Q: The site on thiosulfate sulfurtransferase GlpE, from Gammaproteobacteria, mixes oily and aromatic side chains with acids and amides. How does a nanobody cover the oily parts without leaving polar groups unpaired?

The target is: MTYQCISIDQATEIIDQGGATILDIRDPESFSQGNVENSIHVTNDNVETIINTADKSKPLIIYCYHGNSSKNAAEYFYNMGFKMSYSVDGGFEEWKLRLGNQ

The starting nanobody is: EVQLVESGGGLVQPGGSLRLSCAASGGDLSSRIWGWFRQAPGKEREFVAAILGDLDLPAYADSVKGRFTISADNSKNTAYLQMNSLKPEDTAVYYCAKMSRGNNHDWGQGTLVTVSS

Here is the predicted structure of the unmutated complex.
């Protein structure tokens, strides 16, 4: 089995159930200017901590700018033991439009 | 079909260092995830390190943290494992992998590392 790609609606549904870990893999400036609530900004300094401390029995939701590099990241975390790893199609660029219209 | 070739293995004294290299060629090289695994005689193959090269996101087994460093150069389709402060328990055949499509990894044939006084 491998990671899965999900829509923004599916990601929101999973987040609403509670317990999901949400990862932002964009650059620091993009993260500081706007991000998904409760998301963790992933860097090479904290990635081992995330792998070692996040609950691997819960969903891991990963997003980037447009949903392309998050596929590679979701596969990476799947191989690190996160068997419910998800890449969000459309990325934050799509997600922010939905948040701004609410 | 992807071909992975490991190099840099050998005999080294405890406390020594070795640098392993893994070159990938042919096949589908789109995967950006490199792994190093090892198998000691009579044991299961075990995880050593992995890296998502595009984002420089490494991970290590507890037994090698602080001693081993994984790196990758995706433009050269090559990964590296710098092994410092080697111990006899690090003796194993070390395998490089391109980790893609879930559990369907591409594997090298391995390079032997022997740590012995």
């Amino acid at each position: 089995m491998t990671y899965q790609c999900i829509s923004i609606d599916q990601a929101t549904e999973i987040i609403d159930q509670g317990g999901a870990t949400i990862l932002d893999i964009r650059d620091p400036e993009s993260f500081s200017q706007g991000n998904v609530e409760n998301s963790i900004h992933v860097t090479n300094d904290n990635v081992e901590t995330i792998i070692n401390t996040a609950d691997k029995s819960k969903p891991l939701i990963i997003y980037c700018y447009h949903g392309n590099s998050s596929k590679n990241a979701a596969e990476y975390f799947y191989n690190m033991g996160f068997k419910m790893s998800y890449s969000v199609d459309g990325g934050f660029e799509e997600w922010k439009l939905r948040l701004g219209n609410q | 079909e992807v071909q992975l070739v490991e190099s840099g293995g050998g005999l080294v004294q405890p406390g020594g260092s070795l640098r392993l290299s893994c070159a990938a060629s042919g096949g589908d090289l789109s995967s950006r995830i490199w792994g190093w695994f090892r198998q000691a005689p009579g044991k299961e193959r075990e995880f050593v390190a992995a890296i998502l090269g595009d984002l420089d996101l490494p991970a290590y087994a507890d037994s090698v943290k602080g001693r081993f460093t994984i790196s990758a150069d995706n433009s050269k389709n090559t990964a590296y494992l710098q092994m410092n402060s080697l111990k006899p328990e690090d003796t194993a055949v070390y395998y490089c992998a391109k980790m893609s499509r879930g559990n369907n990894h591409d594997w090298g044939q391995g390079t032997l590392v022997t740590v012995s006084s």

A: It needs a match in both shape and chemistry. All structures and outcomes here are model predictions, and experiments might show otherwise. Numbering runs sequentially along each chain, with no antibody scheme. Every swap is in the binder, and each design is compared with the parent sequence, the best so far.

Q: The first design has I51Q in CDR2, where isoleucine grazes target Y76, and G102F in CDR3, where glycine makes a backbone hydrogen bond with target E75. Where does it land relative to the parent sequence?

A: Far below it in predicted binding, with no reliable placement on the target. Phenylalanine may crowd a close backbone approach, or glutamine may unsettle CDR2.

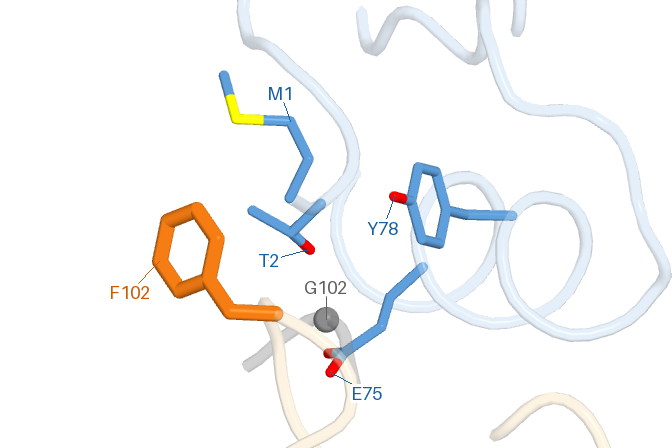
G102F, overlaid on the parent's pose near target M1, T2, E75 and Y78, with the old side chain gray, the new one orange and target residues blue. Here and below, any dashes link polar atoms that lie close in one sampled model; the text goes by what most predictions agree on, which may be fewer bonds.

Q: R32 in CDR1 brushes target N72, and D56 in CDR2 hydrogen-bonds to target N44. Do R32N and D56R make the association less stable?

A: Yes, much less stable in the model, which finds no convincing arrangement. Arginine cannot accept a hydrogen bond as aspartate does, though R32N may share the blame.

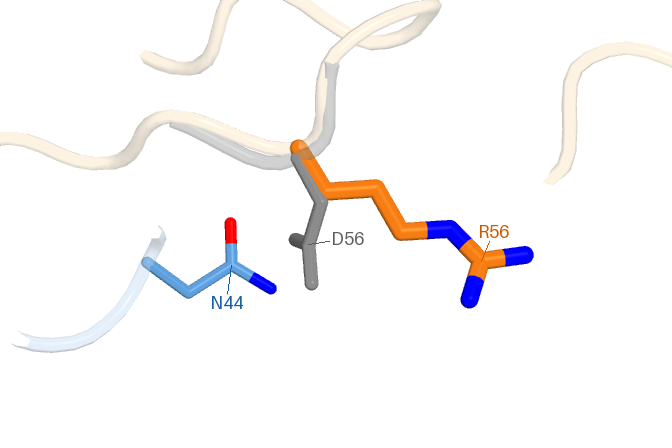
D56R is shown beside target N44.

Q: In CDR2, D54 skims target N72, while L57 rests against target V42, V47 and Y76 and makes a backbone hydrogen bond with Y76. Would D54L with L57G hurt the binder's grip?

A: Yes, it is predicted to weaken sharply, and the pose becomes uncertain. Glycine probably leaves an oily patch uncovered, while leucine at 54 offers an amide no polar partner.

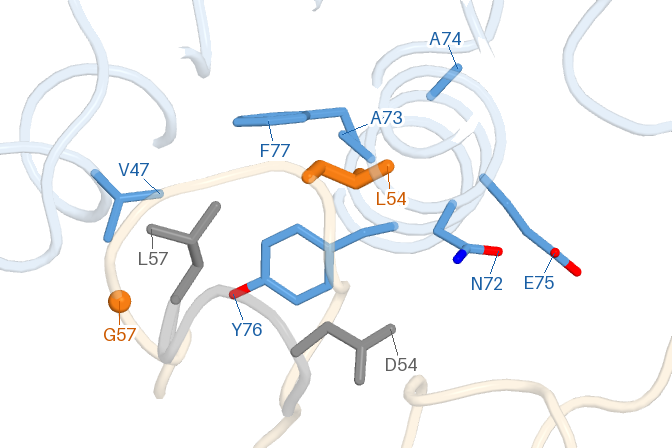
L57G and D54L are overlaid on the parent's pose near target V47, N72, A73 and Y76.

Q: I33 in CDR1 lies against target E75 and Y76, and L52 in CDR2 against target N72, A73 and Y76. What is the likely effect of I33N with L52T?

A: Likely a large loss in binding, with no trustworthy complex. Shortening L52 may open a gap against the target helix, but the pair's effects cannot be separated.

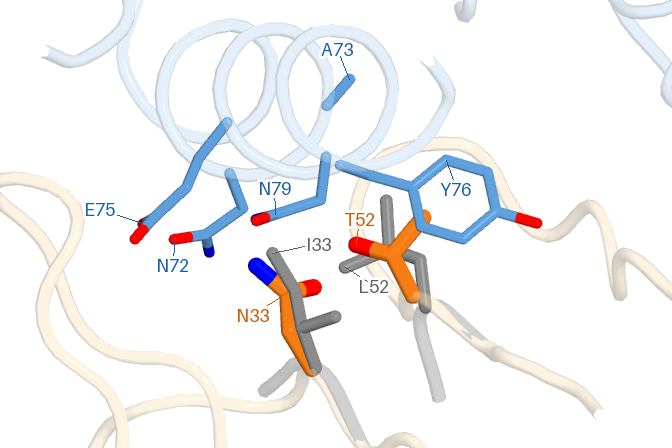
L52T and I33N are overlaid on the parent's pose near target N72, A73, E75 and Y76.

Q: Would I33T with L52I, at those same positions flanking target Y76, be a step backward?

A: Yes, predicted binding worsens greatly, and no clear binding mode emerges. Isoleucine is as oily as leucine but branches nearer the backbone, so shape may matter at 52.

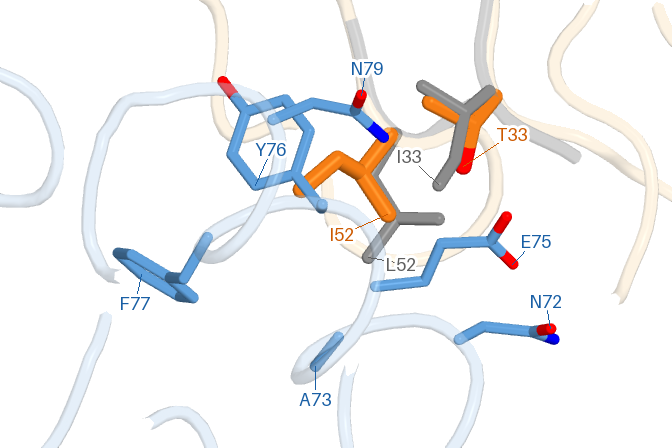
L52I and I33T are overlaid on the parent's pose near target N72, A73, E75 and Y76.

Q: Binder D56 bonds to target N44, and R101 in CDR3 makes a backbone hydrogen bond with target E75. Frankly, are D56K and R101D bad news for binding?

A: Yes, modelled binding suffers badly, leaving the placement unresolved. Lysine cannot stand in as a hydrogen-bond acceptor, and aspartate at 101 may repel E75.

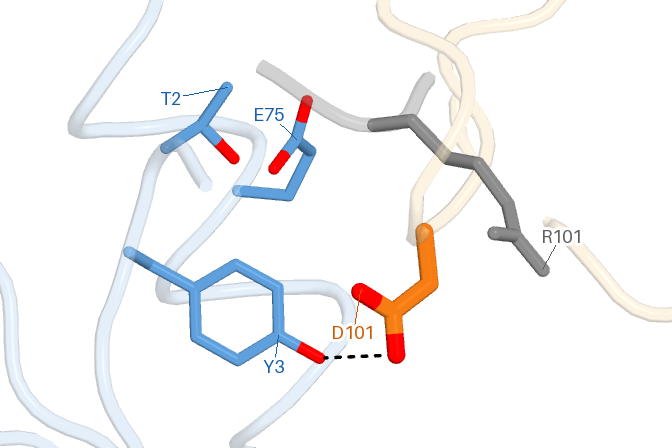
R101D is shown with target T2, Y3 and E75.

Q: A50 in CDR2 sits against target M80, and binder I51 lightly touches target Y76. Where does a design with A50M and I51L land?

A: Below the parent sequence in the predictions, though less drastically than the earlier designs. Its pose is also doubtful. Methionine may be too large for a space that alanine already fills.

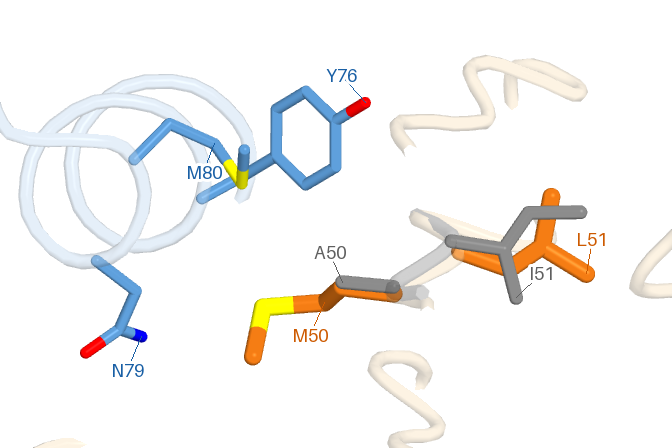
A50M and I51L are shown with target Y76, N79 and M80.

Q: Binder L52 covers target N72, A73 and Y76, and D54 just reaches N72. Do L52P and D54Y make the association less stable?

A: Yes, computed stability falls steeply, without a dependable pose. Proline may distort CDR2 while giving up leucine's reach, and tyrosine adds bulk close by.

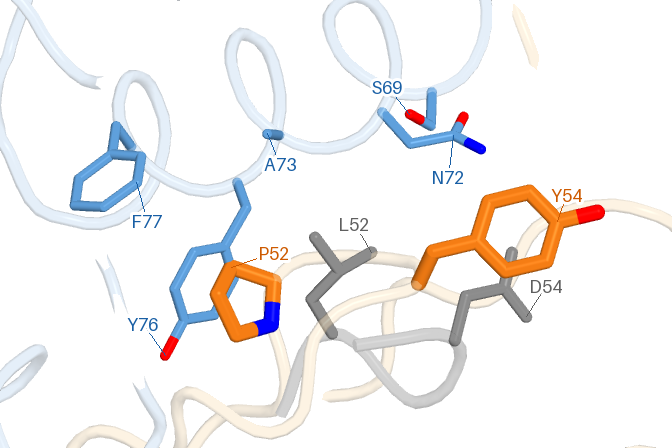
L52P and D54Y are overlaid on the parent's pose near target S69, N72, A73 and Y76.

Q: Binder A50 meets target M80, and L57 meets target V42, V47 and Y76. Would A50G with L57R hurt the grip?

A: Yes, a much weaker hold is expected, and the model cannot settle on a fit. Burying arginine's charge among valines is probably costly, and glycine removes the methyl group facing M80.

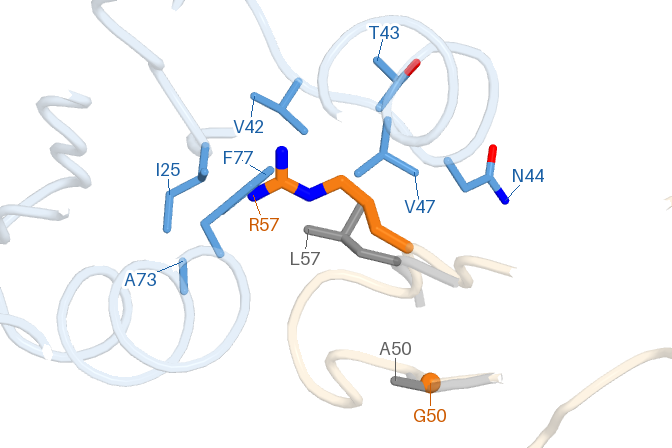
L57R and A50G are overlaid on the parent's pose near target I25, V42, N44 and V47.

Q: L29 in CDR1 has no lasting contact with the target, while P58 in CDR2 makes a backbone hydrogen bond with target Y76. What is the likely effect of L29I with P58T?

A: Likely a heavy loss in binding, with the orientation left in doubt. Proline may hold the backbone in position for that bond, although L29I could disturb CDR1 from within.

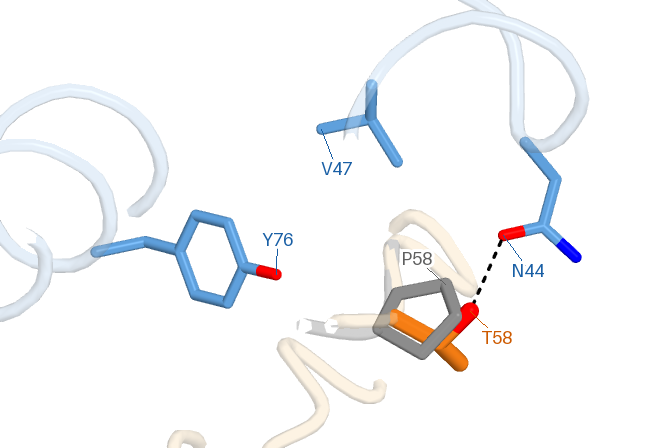
P58T is shown with target N44, V47 and Y76.

Q: Binder I33 leans on target E75 and Y76, and S100 in CDR3 grazes E75. Would I33Y with S100N be a step backward?

A: Yes, a long one in predicted binding, and no credible pose remains. Both swaps add bulk near the same helix, so crowding is plausible.

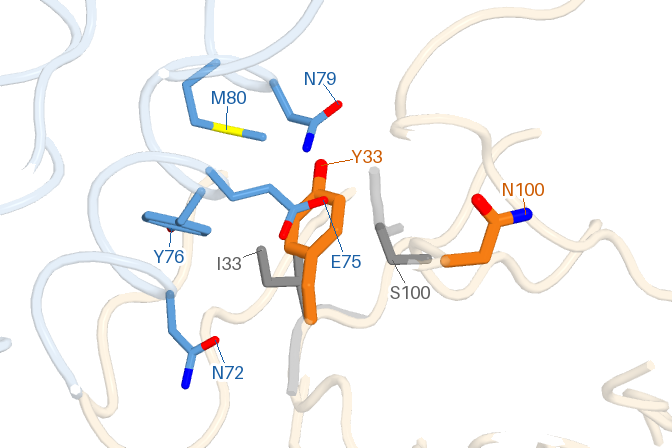
I33Y and S100N are overlaid on the parent's pose near target N72, E75, Y76 and N79.

Q: I33L alters the contact with target E75 and Y76, and P58T the residue whose backbone bonds to Y76. Is that pair bad news?

A: Yes, computed binding drops severely, with no firm placement. P58T recurs, which raises suspicion, but leucine's different branching could also fit poorly at 33.

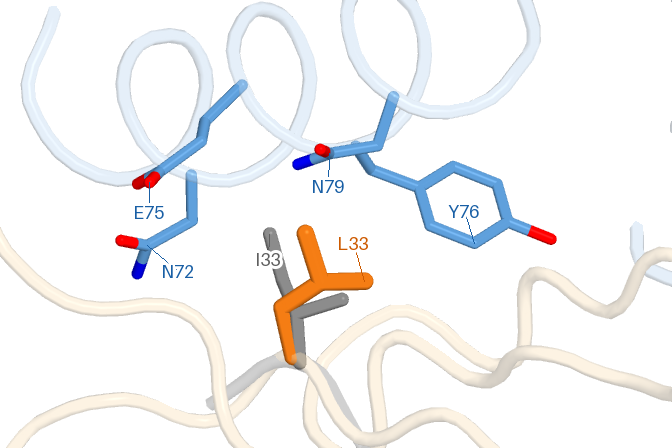
I33L is overlaid on the parent's pose near target N72, E75, Y76 and N79.

Q: I33W and L52G again replace the side chains flanking target Y76. Where does this design land?

A: Far below the parent sequence in the model, and without a believable complex. Glycine removes the packing at 52, and a large indole at 33 seems unlikely to replace it.

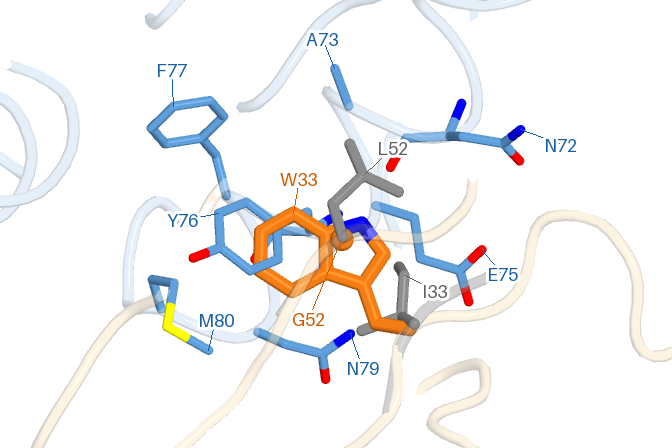
I33W and L52G are overlaid on the parent's pose near target N72, A73, E75 and Y76.

Q: Binder P58 and G102 make backbone hydrogen bonds with target Y76 and E75, respectively. Do P58T and G102S make the association less stable?

A: Yes, far less by prediction, and the docking is unreliable. Proline restricts a backbone and glycine permits unusual angles, so either swap could displace a bond.

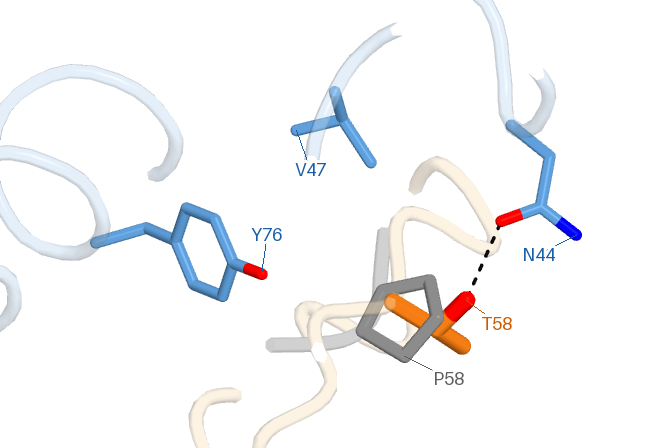
P58T is shown beside target N44, V47 and Y76.

Q: Binder I33 contacts target E75 and Y76, and R101 has its backbone bond with E75. Would I33T with R101S hurt the grip?

A: No, it is predicted to improve, and this design becomes the parent sequence. T33 only brushes target N72, E75 and Y76, while S101 hydrogen-bonds to target T2 and nestles against T2 and Y78. A short hydroxyl side chain may suit that corner better than arginine, though neither swap is tested alone. Since I33T also accompanied L52I, that earlier loss now points more toward position 52.

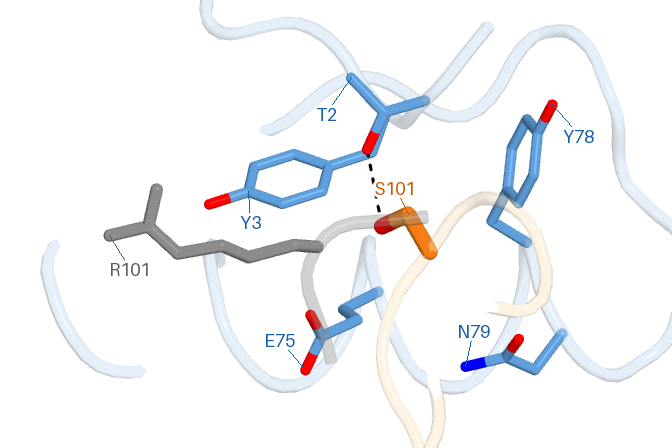
R101S is shown with target T2, Y3, E75, Y78 and N79.

Q: In this parent sequence, S31 in CDR1 skims target E75, and D56 bonds to target N44. What is the likely effect of S31T with D56G?

A: Likely a major loss in binding, with no assured pose, so both are dropped. Like arginine and lysine, glycine lacks the carboxylate, which may matter for the N44 bond or the loop's shape.

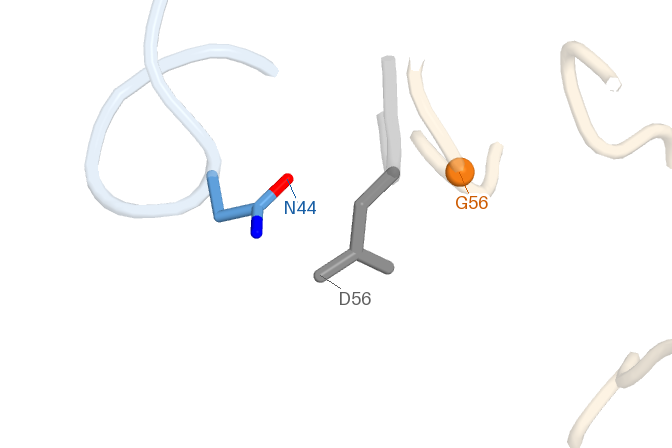
D56G is shown next to target N44.

Q: Binder S31 lightly touches target E75, and L57 lies on target V42, V47 and Y76. Would S31T with L57F be a step backward?

A: No, a predicted step forward, and both swaps are kept. T31 still only grazes E75. F57 retains leucine's contacts, including the backbone bond with Y76, and also reaches target I25 and T43. The ring probably fills the oily patch more fully, though its contribution is not isolated. S31T's presence here also makes D56G the likelier cause of the previous loss.

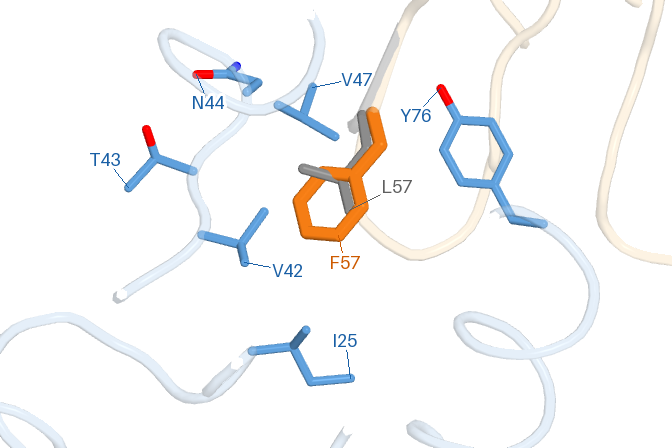
L57F is shown with target I25, V42, T43, N44, V47 and Y76.

Q: In CDR2 of the new parent sequence, L55 rests on target I25, and A59 lightly touches the target's E48, I51, Y76 and M80. Are L55T and A59V bad news?

A: Yes, predicted binding suffers greatly, and the model loses confidence in the pose. Threonine may uncover I25, while valine may overfill a narrow space. Neither is kept.

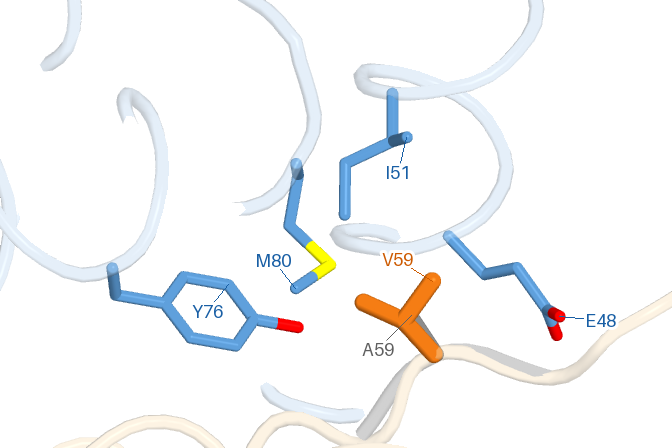
A59V is overlaid on the parent's pose near target E48, I51, Y76 and M80.

Q: Which design comes out best overall?

A: The one carrying S31T, I33T, L57F and R101S. Its predicted binding is far better than the start's, though the modelled interface is only moderately confident.

Its sequence is: EVQLVESGGGLVQPGGSLRLSCAASGGDLSTRTWGWFRQAPGKEREFVAAILGDLDFPAYADSVKGRFTISADNSKNTAYLQMNSLKPEDTAVYYCAKMSSGNNHDWGQGTLVTVSS

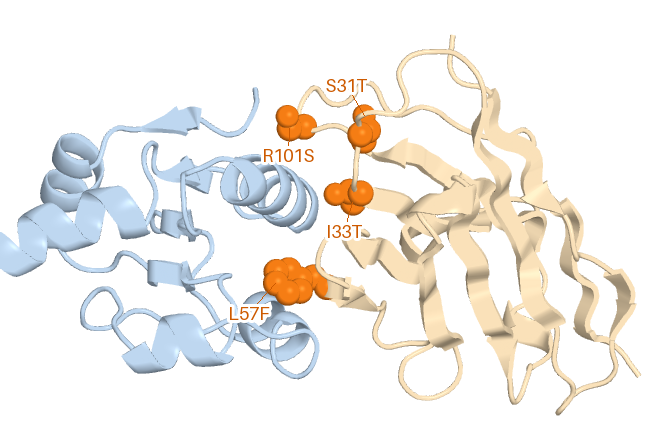
The whole final complex shows the target in pale blue, the binder in pale orange and the side chains changed from the start as orange spheres.

Q: What does this target want from a binder?

A: The predictions favor hydrophobic cover around target Y76, mostly from CDR2. That means a large nonpolar ring at binder 57, leucine at 52 against the helix, and leucine at 55 against target I25. Binder F47 and the small A50 meet target M80, while backbone hydrogen bonds from F57 and P58 secure Y76.

Around that core, they favor compact polar side chains: threonine at 33, serine at 101 for target T2, and aspartate at 54 for target N72. Binder Y60 and K65 engage target E48, the lysine through a salt bridge, and M99 lies against target N79. D56 seems worth keeping, although its N44 bond is not among the final contacts, so its role remains unclear.

Because the swaps come in pairs, the cautions are inferences. The predictions argue against glycine or a positive charge at 57, reshaping L52, replacing D56, P58 or G102, placing an acid at 101, and adding bulk at 33, 50 or 59.